Designing a minibinder for a Neisseriaceae STAS domain

This site on a STAS domain-containing protein from Neisseriaceae poses a problem of mixed chemistry. Leucines, valines and aromatic rings lie among serines and charges of both signs, so a binder must cover greasy surface while accommodating polar groups that would otherwise bond with water.

Target sequence: MNCELRDGVLHLSGDITVKTVQPAAYHRFCQLCRQNAAALDLSAVGRADSACLSLLLAALRANSGIALRSLPPAVSALAELYEVREWMPL

The starting design is a helical minibinder of 94 residues: SRAEKLLREAEELDEYVIRKGSRLGDRDIKGGIEFLKYVKRKAEDMGDKEFVRIAQDLTEDLTHAHENYPMEFVRDELDLAVRRVLRHLRVKLA

Predicted complex (target, then binder):
């Protein structure tokens, strides 16, 4: 997983799975969310599992106003499967 | 039935996880991992191959998260794992 803050938008890229998200990348992601990113862009996310949902929850806790943008259909399907869709402003 | 009993057990754990929230600690996570191993055994007893795979994956992922991540992440992974078990059982029993 890589994350980059550009023009107020936090861009996620790569695979976001429990086994592939490194702790340092997770820490950096949380840190960037606290810097008042206006949006989180998921368009470049590859494979995803529950870790992607956990990151979205962490982002919302760190920055309740952050907009979730370009949610891939696979991530939307995960939110339904784990019964957490109502936690996600879309 | 076995599936109905397991559903009630998962619902009890879900209620506990929700009630404890940010107070969930290492002992609770270890208990969650043991519950997922128990779910796998019950899935094997039921001949539900998909559920065996789900339970095994959840067990591995929660164990990995507990070893490598901050507790806030691990709590979310536990909550999600229990929800996934509930979803499978509710679909099965519908």
């Amino acid at each position: 997983m890589n994350c980059e803050l550009r023009d107020g938008v936090l861009h996620l890229s790569g695979d976001i799975t429990v086994k592939t998200v490194q702790p340092a990348a997770y820490h950096r992601f949380c840190q960037l969310c606290r810097q008042n990113a206006a949006a989180l862009d998921l368009s470049a996310v590859g494979r995803a599992d529950s870790a992607c949902l956990s990151l979205l929850l962490a982002a919302l806790r760190a920055n309740s106003g952050i907009a979730l943008r370009s949610l891939p259909p696979a991530v939307s399907a995960l939110a339904e499967l784990y019964e957490v869709r109502e936690w996600m402003p879309l | 039935s076995r599936a109905e009993k397991l559903l009630r057990e998962a619902e009890e754990l879900d209620e506990y996880v929700i009630r404890k929230g940010s107070r969930l600690g290492d002992r609770d996570i270890k208990g969650g991992i043991e519950f997922l191993k128990y779910v796998k055994r019950k899935a094997e007893d039921m001949g539900d191959k998909e559920f065996v795979r789900i339970a095994q994956d959840l067990t591995e992922d929660l164990t990995h998260a507990h070893e490598n991540y901050p507790m806030e992440f691990v709590r979310d992974e536990l909550d999600l794992a229990v929800r996934r078990v509930l979803r499978h059982l509710r679909v099965k029993l519908a």

All structures and outcomes are computed rather than measured, with a model's score judging each effect on binding. Each trial makes one mutation in the baseline, the best design so far.

1. What does E77H do in binder helix 4, where the glutamate hydrogen-bonds to target S50, S54 and the backbone of A51? Predicted binding is far weaker, and E77 stays. The model cannot place this variant with confidence, so its contacts are unknown. Histidine probably cannot replace a carboxylate that accepts hydrogen bonds from several directions.

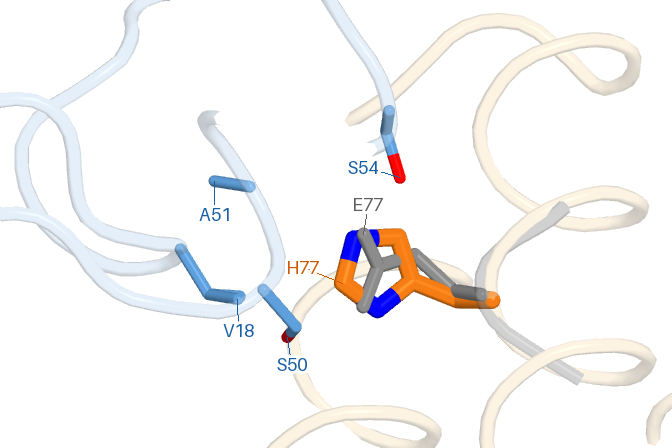
E77H is shown with the old side chain in gray, the new one in orange, and target V18, S50, A51 and S54 in blue. Dashes in these pictures mark polar contacts in a single prediction; the text counts only contacts that most of the models share.

2. Binder D61, in helix 3, rests on target V18 near the like charge of target D49; how does D61L fare? Predicted binding is about the same, so the baseline stands. Leucine meets target V18 and K19 and removes the charge conflict, but binder E60 loses its salt bridge to K19. Gains here and along helix 4 may offset that loss.

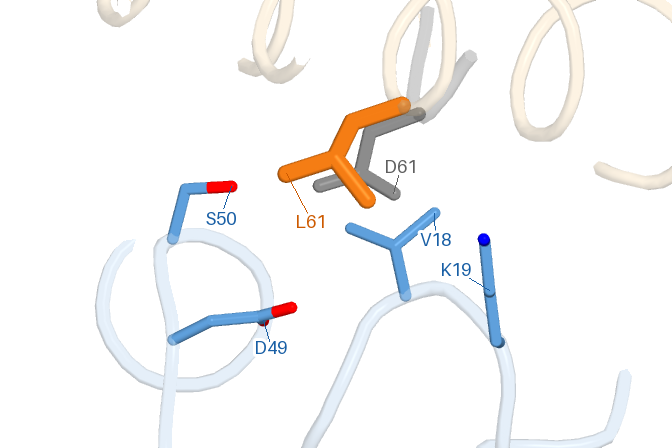
D61L is shown with target V18, K19, D49 and S50.

3. What follows from R87H, which replaces a helix 4 arginine that bonds to the backbone of target E80 and lies against target E83? The variant is predicted to bind better and becomes the baseline. Histidine touches target L81 and hydrogen-bonds to E83. Binder L80 also reaches target W87, and binder R83 pairs with target E86, so the benefit may depend on how the surrounding interface settles.

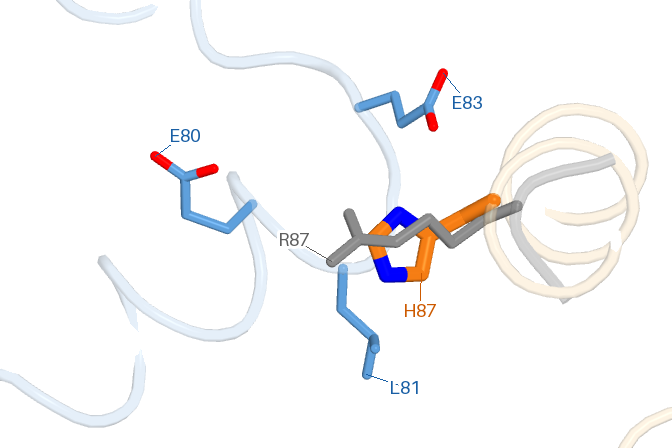
R87H is shown with target E80, L81 and E83.

4. Binder L58, in helix 3, only grazes target Y82; what does L58Y change? The result is inferior by the score, and leucine stays. Tyrosine contacts and hydrogen-bonds to target S50 and Y82, while binder H64 loses touch with target K19. The larger ring may crowd the interface at a cost that its new bonds do not repay.

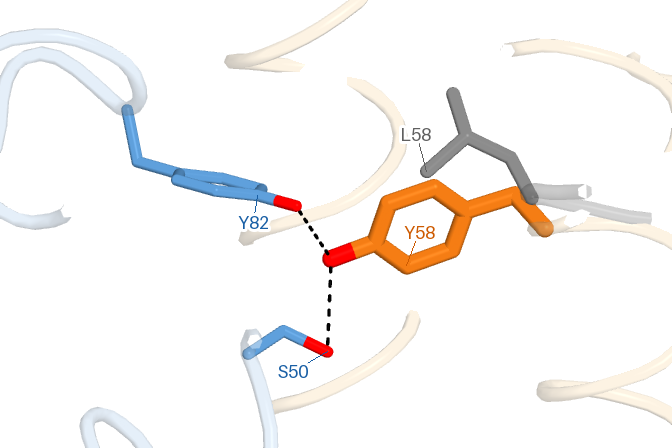
L58Y appears beside target S50 and Y82.

5. How does R84Y compare, given that this helix 4 arginine lies against target L81 and Y82? It is predicted to bind far worse and is dropped. Tyrosine meets the same residues, so the contacts do not explain the loss. Arginine's charge may matter near this acidic stretch of the target.

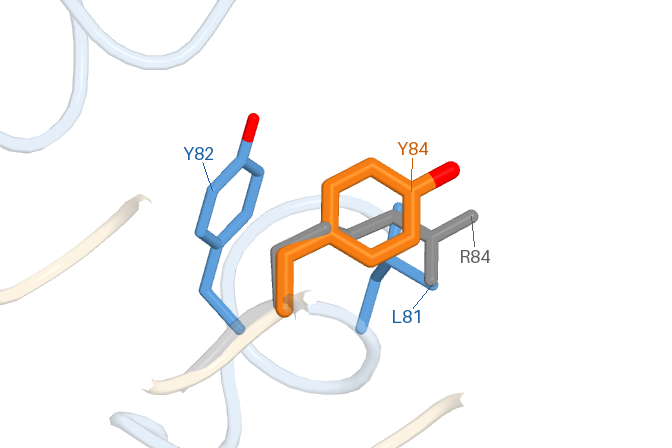
R84Y appears beside target L81 and Y82.

6. What happens when E77K reverses the charge of the binder residue bonded to target S50 and S54? Predicted binding is much weaker, leaving the baseline in place. Lysine keeps a bond to S50 but none to S54. Binder E60 and D61 also lose their contacts with target K19 and V18, although binder Y69 and L80 gain others. A hydrogen-bond donor seems poorly suited to a spot arranged around an acceptor.

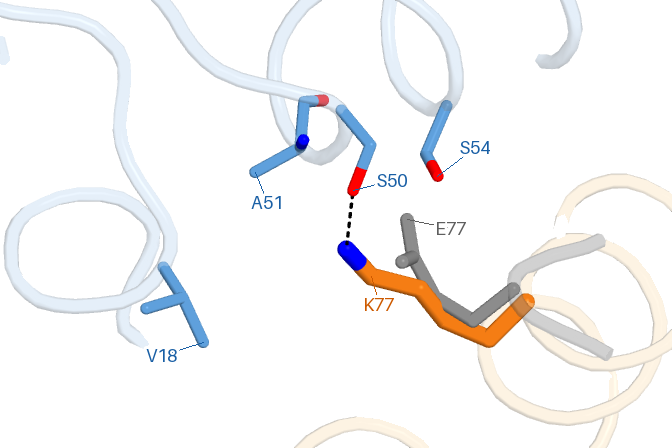
E77K is drawn with target V18, S50, A51 and S54.

7. Binder R83, in helix 4, bonds to the backbone of target E83, touches target V84 and forms a salt bridge with target E86; what does R83P do? The variant is predicted to bind worse and is set aside. Proline touches target Y82 instead, and binder L80 loses target W87. The missing polar contacts are a likely cause, and proline may also strain the helix.

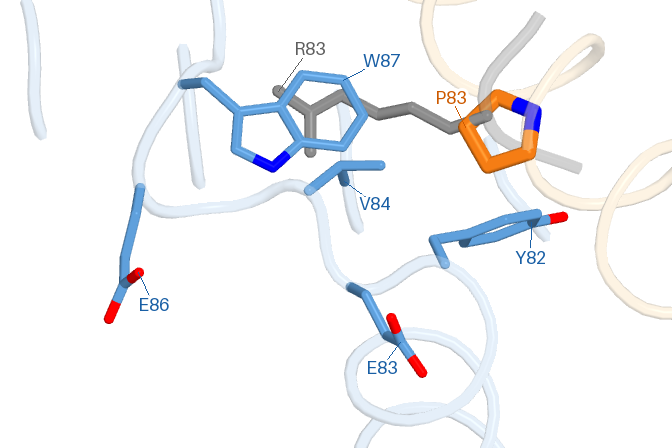
R83P is drawn with target Y82, E83, V84, E86 and W87.

8. What comes of R84I, which puts a branched hydrocarbon where arginine meets target L81 and Y82? It is far inferior by the score, so R84 remains. Isoleucine retains only Y82. Despite some new contacts nearby, binder L80 loses target Y82 and binder H87 loses target E83. A shorter, uncharged side chain may seat this end of the helix poorly.

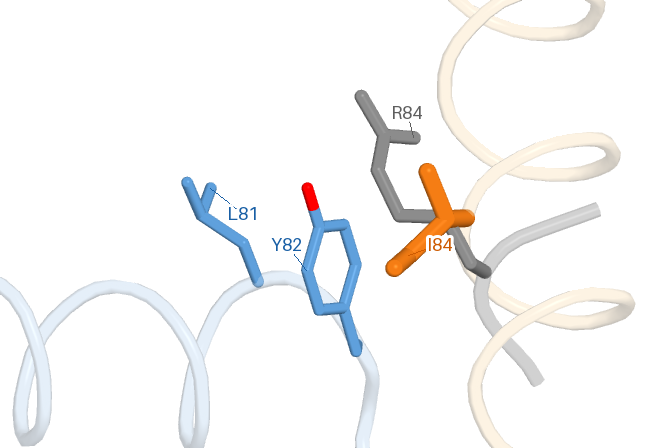
R84I is shown with target L81 and Y82.

9. How does R83K fare, keeping the positive charge of the binder residue that engages target E83, V84 and E86? Predicted binding is weaker, and arginine is retained. Lysine lies against target W87 without the backbone bond or salt bridge, and binder L80 again loses W87. Together with the proline result, this suggests that the position needs arginine's reach and broad hydrogen-bonding head.

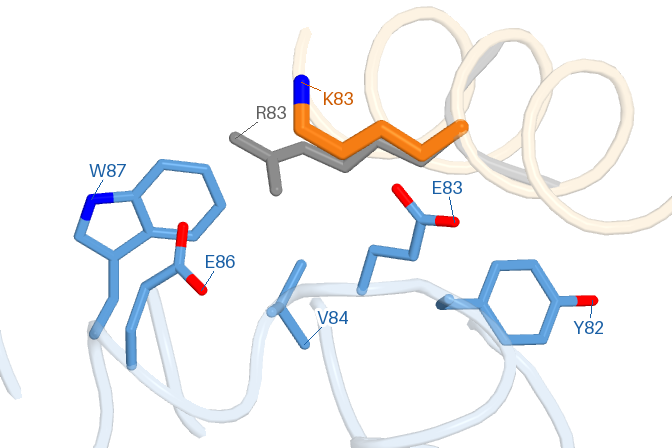
R83K is shown with target Y82, E83, V84, E86 and W87.

10. What does R84F do, exchanging the binder arginine on target L81 and Y82 for a plain aromatic ring? This variant is predicted to bind much worse and is not kept. Phenylalanine touches both residues, so contacts again offer no explanation. All three replacements lack arginine's charge and flexibility, and either property could be responsible.

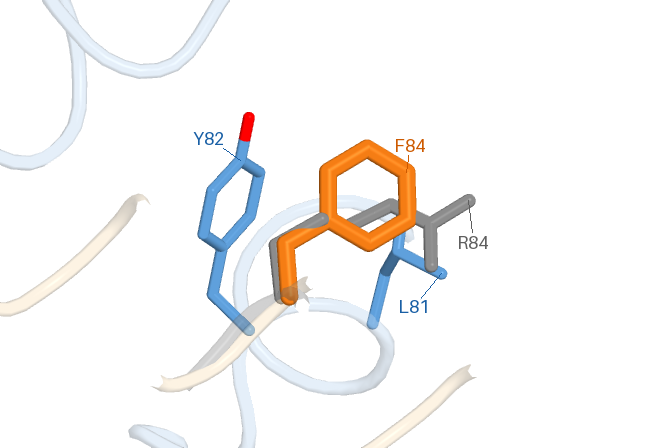
R84F appears beside target L81 and Y82.

11. Binder Y69, in a loop, rests on target V21 and bonds to the backbones of target V18 and V21; what is the effect of Y69G? Predicted binding is stronger, and the mutation joins R87H in the baseline. Glycine only brushes target P23, and the salt bridge from binder E60 to target K19 disappears. However, binder P70, E72 and F73 gain contacts with target P23, Y26 and V21, respectively. Removing the bulky ring probably lets these neighbours settle closer.

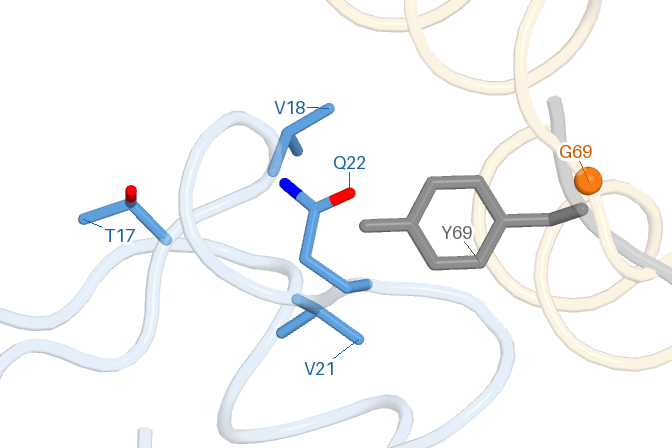
Y69G is drawn with target T17, V18, V21 and Q22.

12. What does the reversal H87R do now, with the binder histidine touching target L81 and bonding to target E83? The two designs are about level by the score, so H87 stays. Arginine recovers its bond to the backbone of target E80 and still touches E83. Histidine's earlier advantage does not show with the altered loop, and the local contacts do not reveal why.

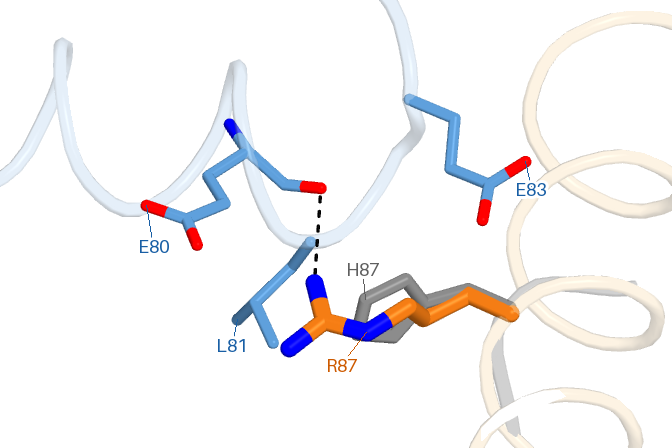
H87R is drawn with target E80, L81 and E83.

13. Binder D76, in helix 4, sits against target S54 and L57 and forms a salt bridge with target R61; how does D76N compare? It is predicted to bind worse, and aspartate remains. Asparagine preserves the packing and hydrogen-bonds to R61 and the S54 backbone. Because the shape hardly changes, the lost charge pairing is the likely cause.

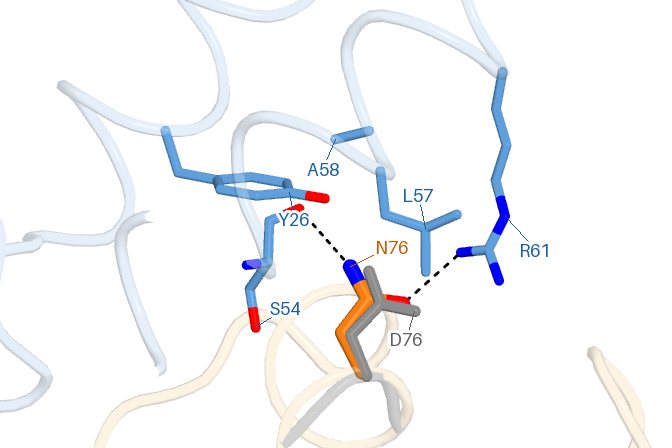
D76N is shown with target Y26, S54, L57, A58 and R61.

14. What follows from P70S, at a binder loop proline that lies against target P23 and Y26? Predicted binding is essentially unchanged, and the baseline keeps proline. Serine makes only glancing contact with both residues, which suggests that close packing here contributes little.

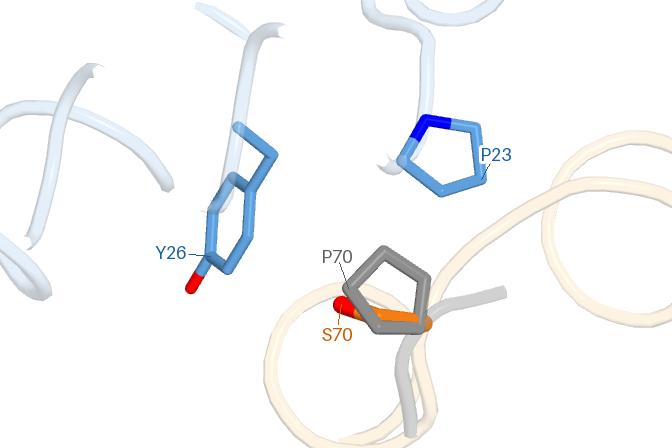
P70S appears beside target P23 and Y26.

15. Binder H64, in helix 3, leans on target V18 and K19; what does H64Y do? The variant is predicted to bind about as well and is not carried forward. Tyrosine meets the same pair, so either ring appears able to cover this target loop.

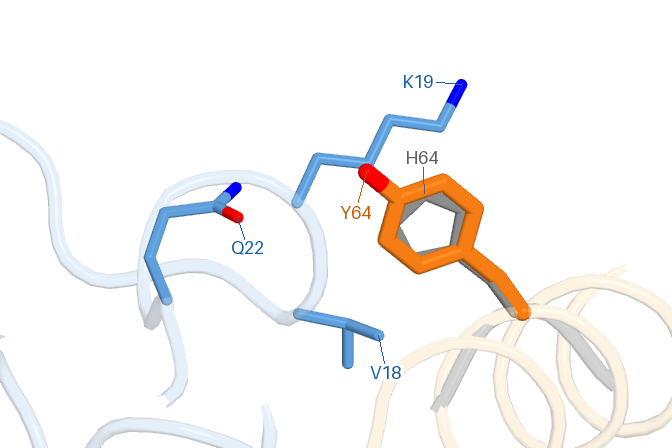
H64Y appears beside target V18, K19 and Q22.

16. What happens when E77A trims the binder side chain that bonds to target S50, S54 and the A51 backbone? The design is far inferior by the score, and glutamate stays. Alanine scarcely reaches S54 and makes none of those bonds. Since a small replacement suffers as histidine and lysine do, the missing carboxylate is a likelier explanation than crowding.

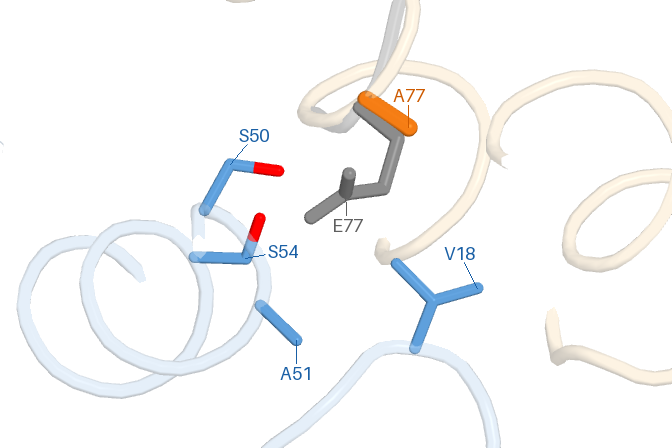
E77A is shown with target V18, S50, A51 and S54.

17. How does G69N fare in the binder loop, where glycine just brushes target P23? Predicted binding hardly moves, so glycine is kept. Asparagine touches target V21 and bonds to its backbone. This suggests that the earlier gain comes from shedding tyrosine's bulk rather than from a flexibility unique to glycine.

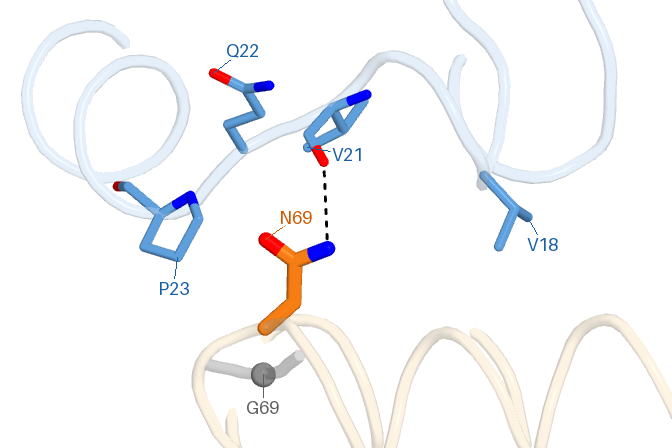
G69N is drawn with target V18, V21, Q22 and P23.

18. Binder L13, in helix 1, has no lasting contact with the target; what does L13Y change? The variant is comparable by the score, and the baseline stands. Tyrosine finds no steady partner either, presumably because the position lies away from the interface.

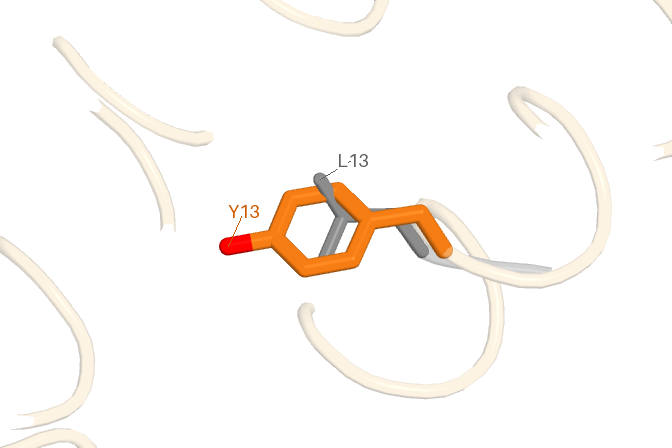
L13Y is shown with no target residue near enough to draw.

19. What does L58A do to the helix 3 position where leucine grazes target Y82? It is predicted to bind about equally well, and leucine is retained. Alanine makes no persistent target contact. Alongside L58Y, this suggests that the position adds little to the interface but has limited room.

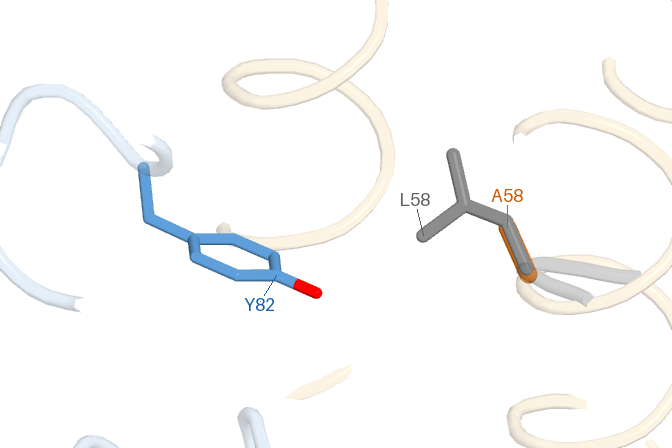
L58A appears beside target Y82.

The best design overall carries R87H and Y69G, and its predicted binding is far stronger than that of the start, with a confidently modelled interface.

Final sequence: SRAEKLLREAEELDEYVIRKGSRLGDRDIKGGIEFLKYVKRKAEDMGDKEFVRIAQDLTEDLTHAHENGPMEFVRDELDLAVRRVLHHLRVKLA

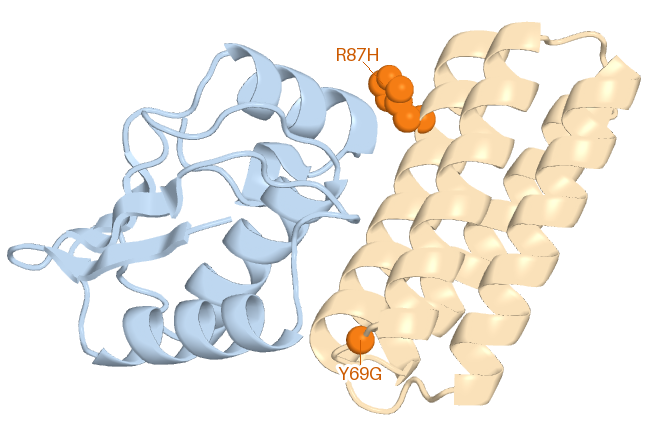
The final complex is shown with the target in pale blue, the binder in pale orange, and the changed residues G69 and H87 as orange spheres.

The predictions favor a binder that lays helix 4 across this site with specific charged side chains. They favor glutamate at binder position 77 for target S50, S54 and the A51 backbone, and a negative charge at 76 opposite target R61. Arginine is preferred at binder 83, where it reaches target E86 and the E83 backbone, and at binder 84, over target L81 and Y82. Binder F73 and L80 supply hydrophobic packing, and binder E72 and R90 add salt bridges, although no trial tests these four.

The edges are more permissive in the model. Binder position 69 does best with a small residue such as glycine or asparagine, and with glycine there, 87 accepts histidine or arginine. Binder positions 61, 64 and 70 tolerate the mutations tried. The predictions argue against tyrosine at binder 58 or 69, losing the carboxylate at 76 or 77, lysine or proline at 83, and aromatic or branched hydrophobic residues at 84.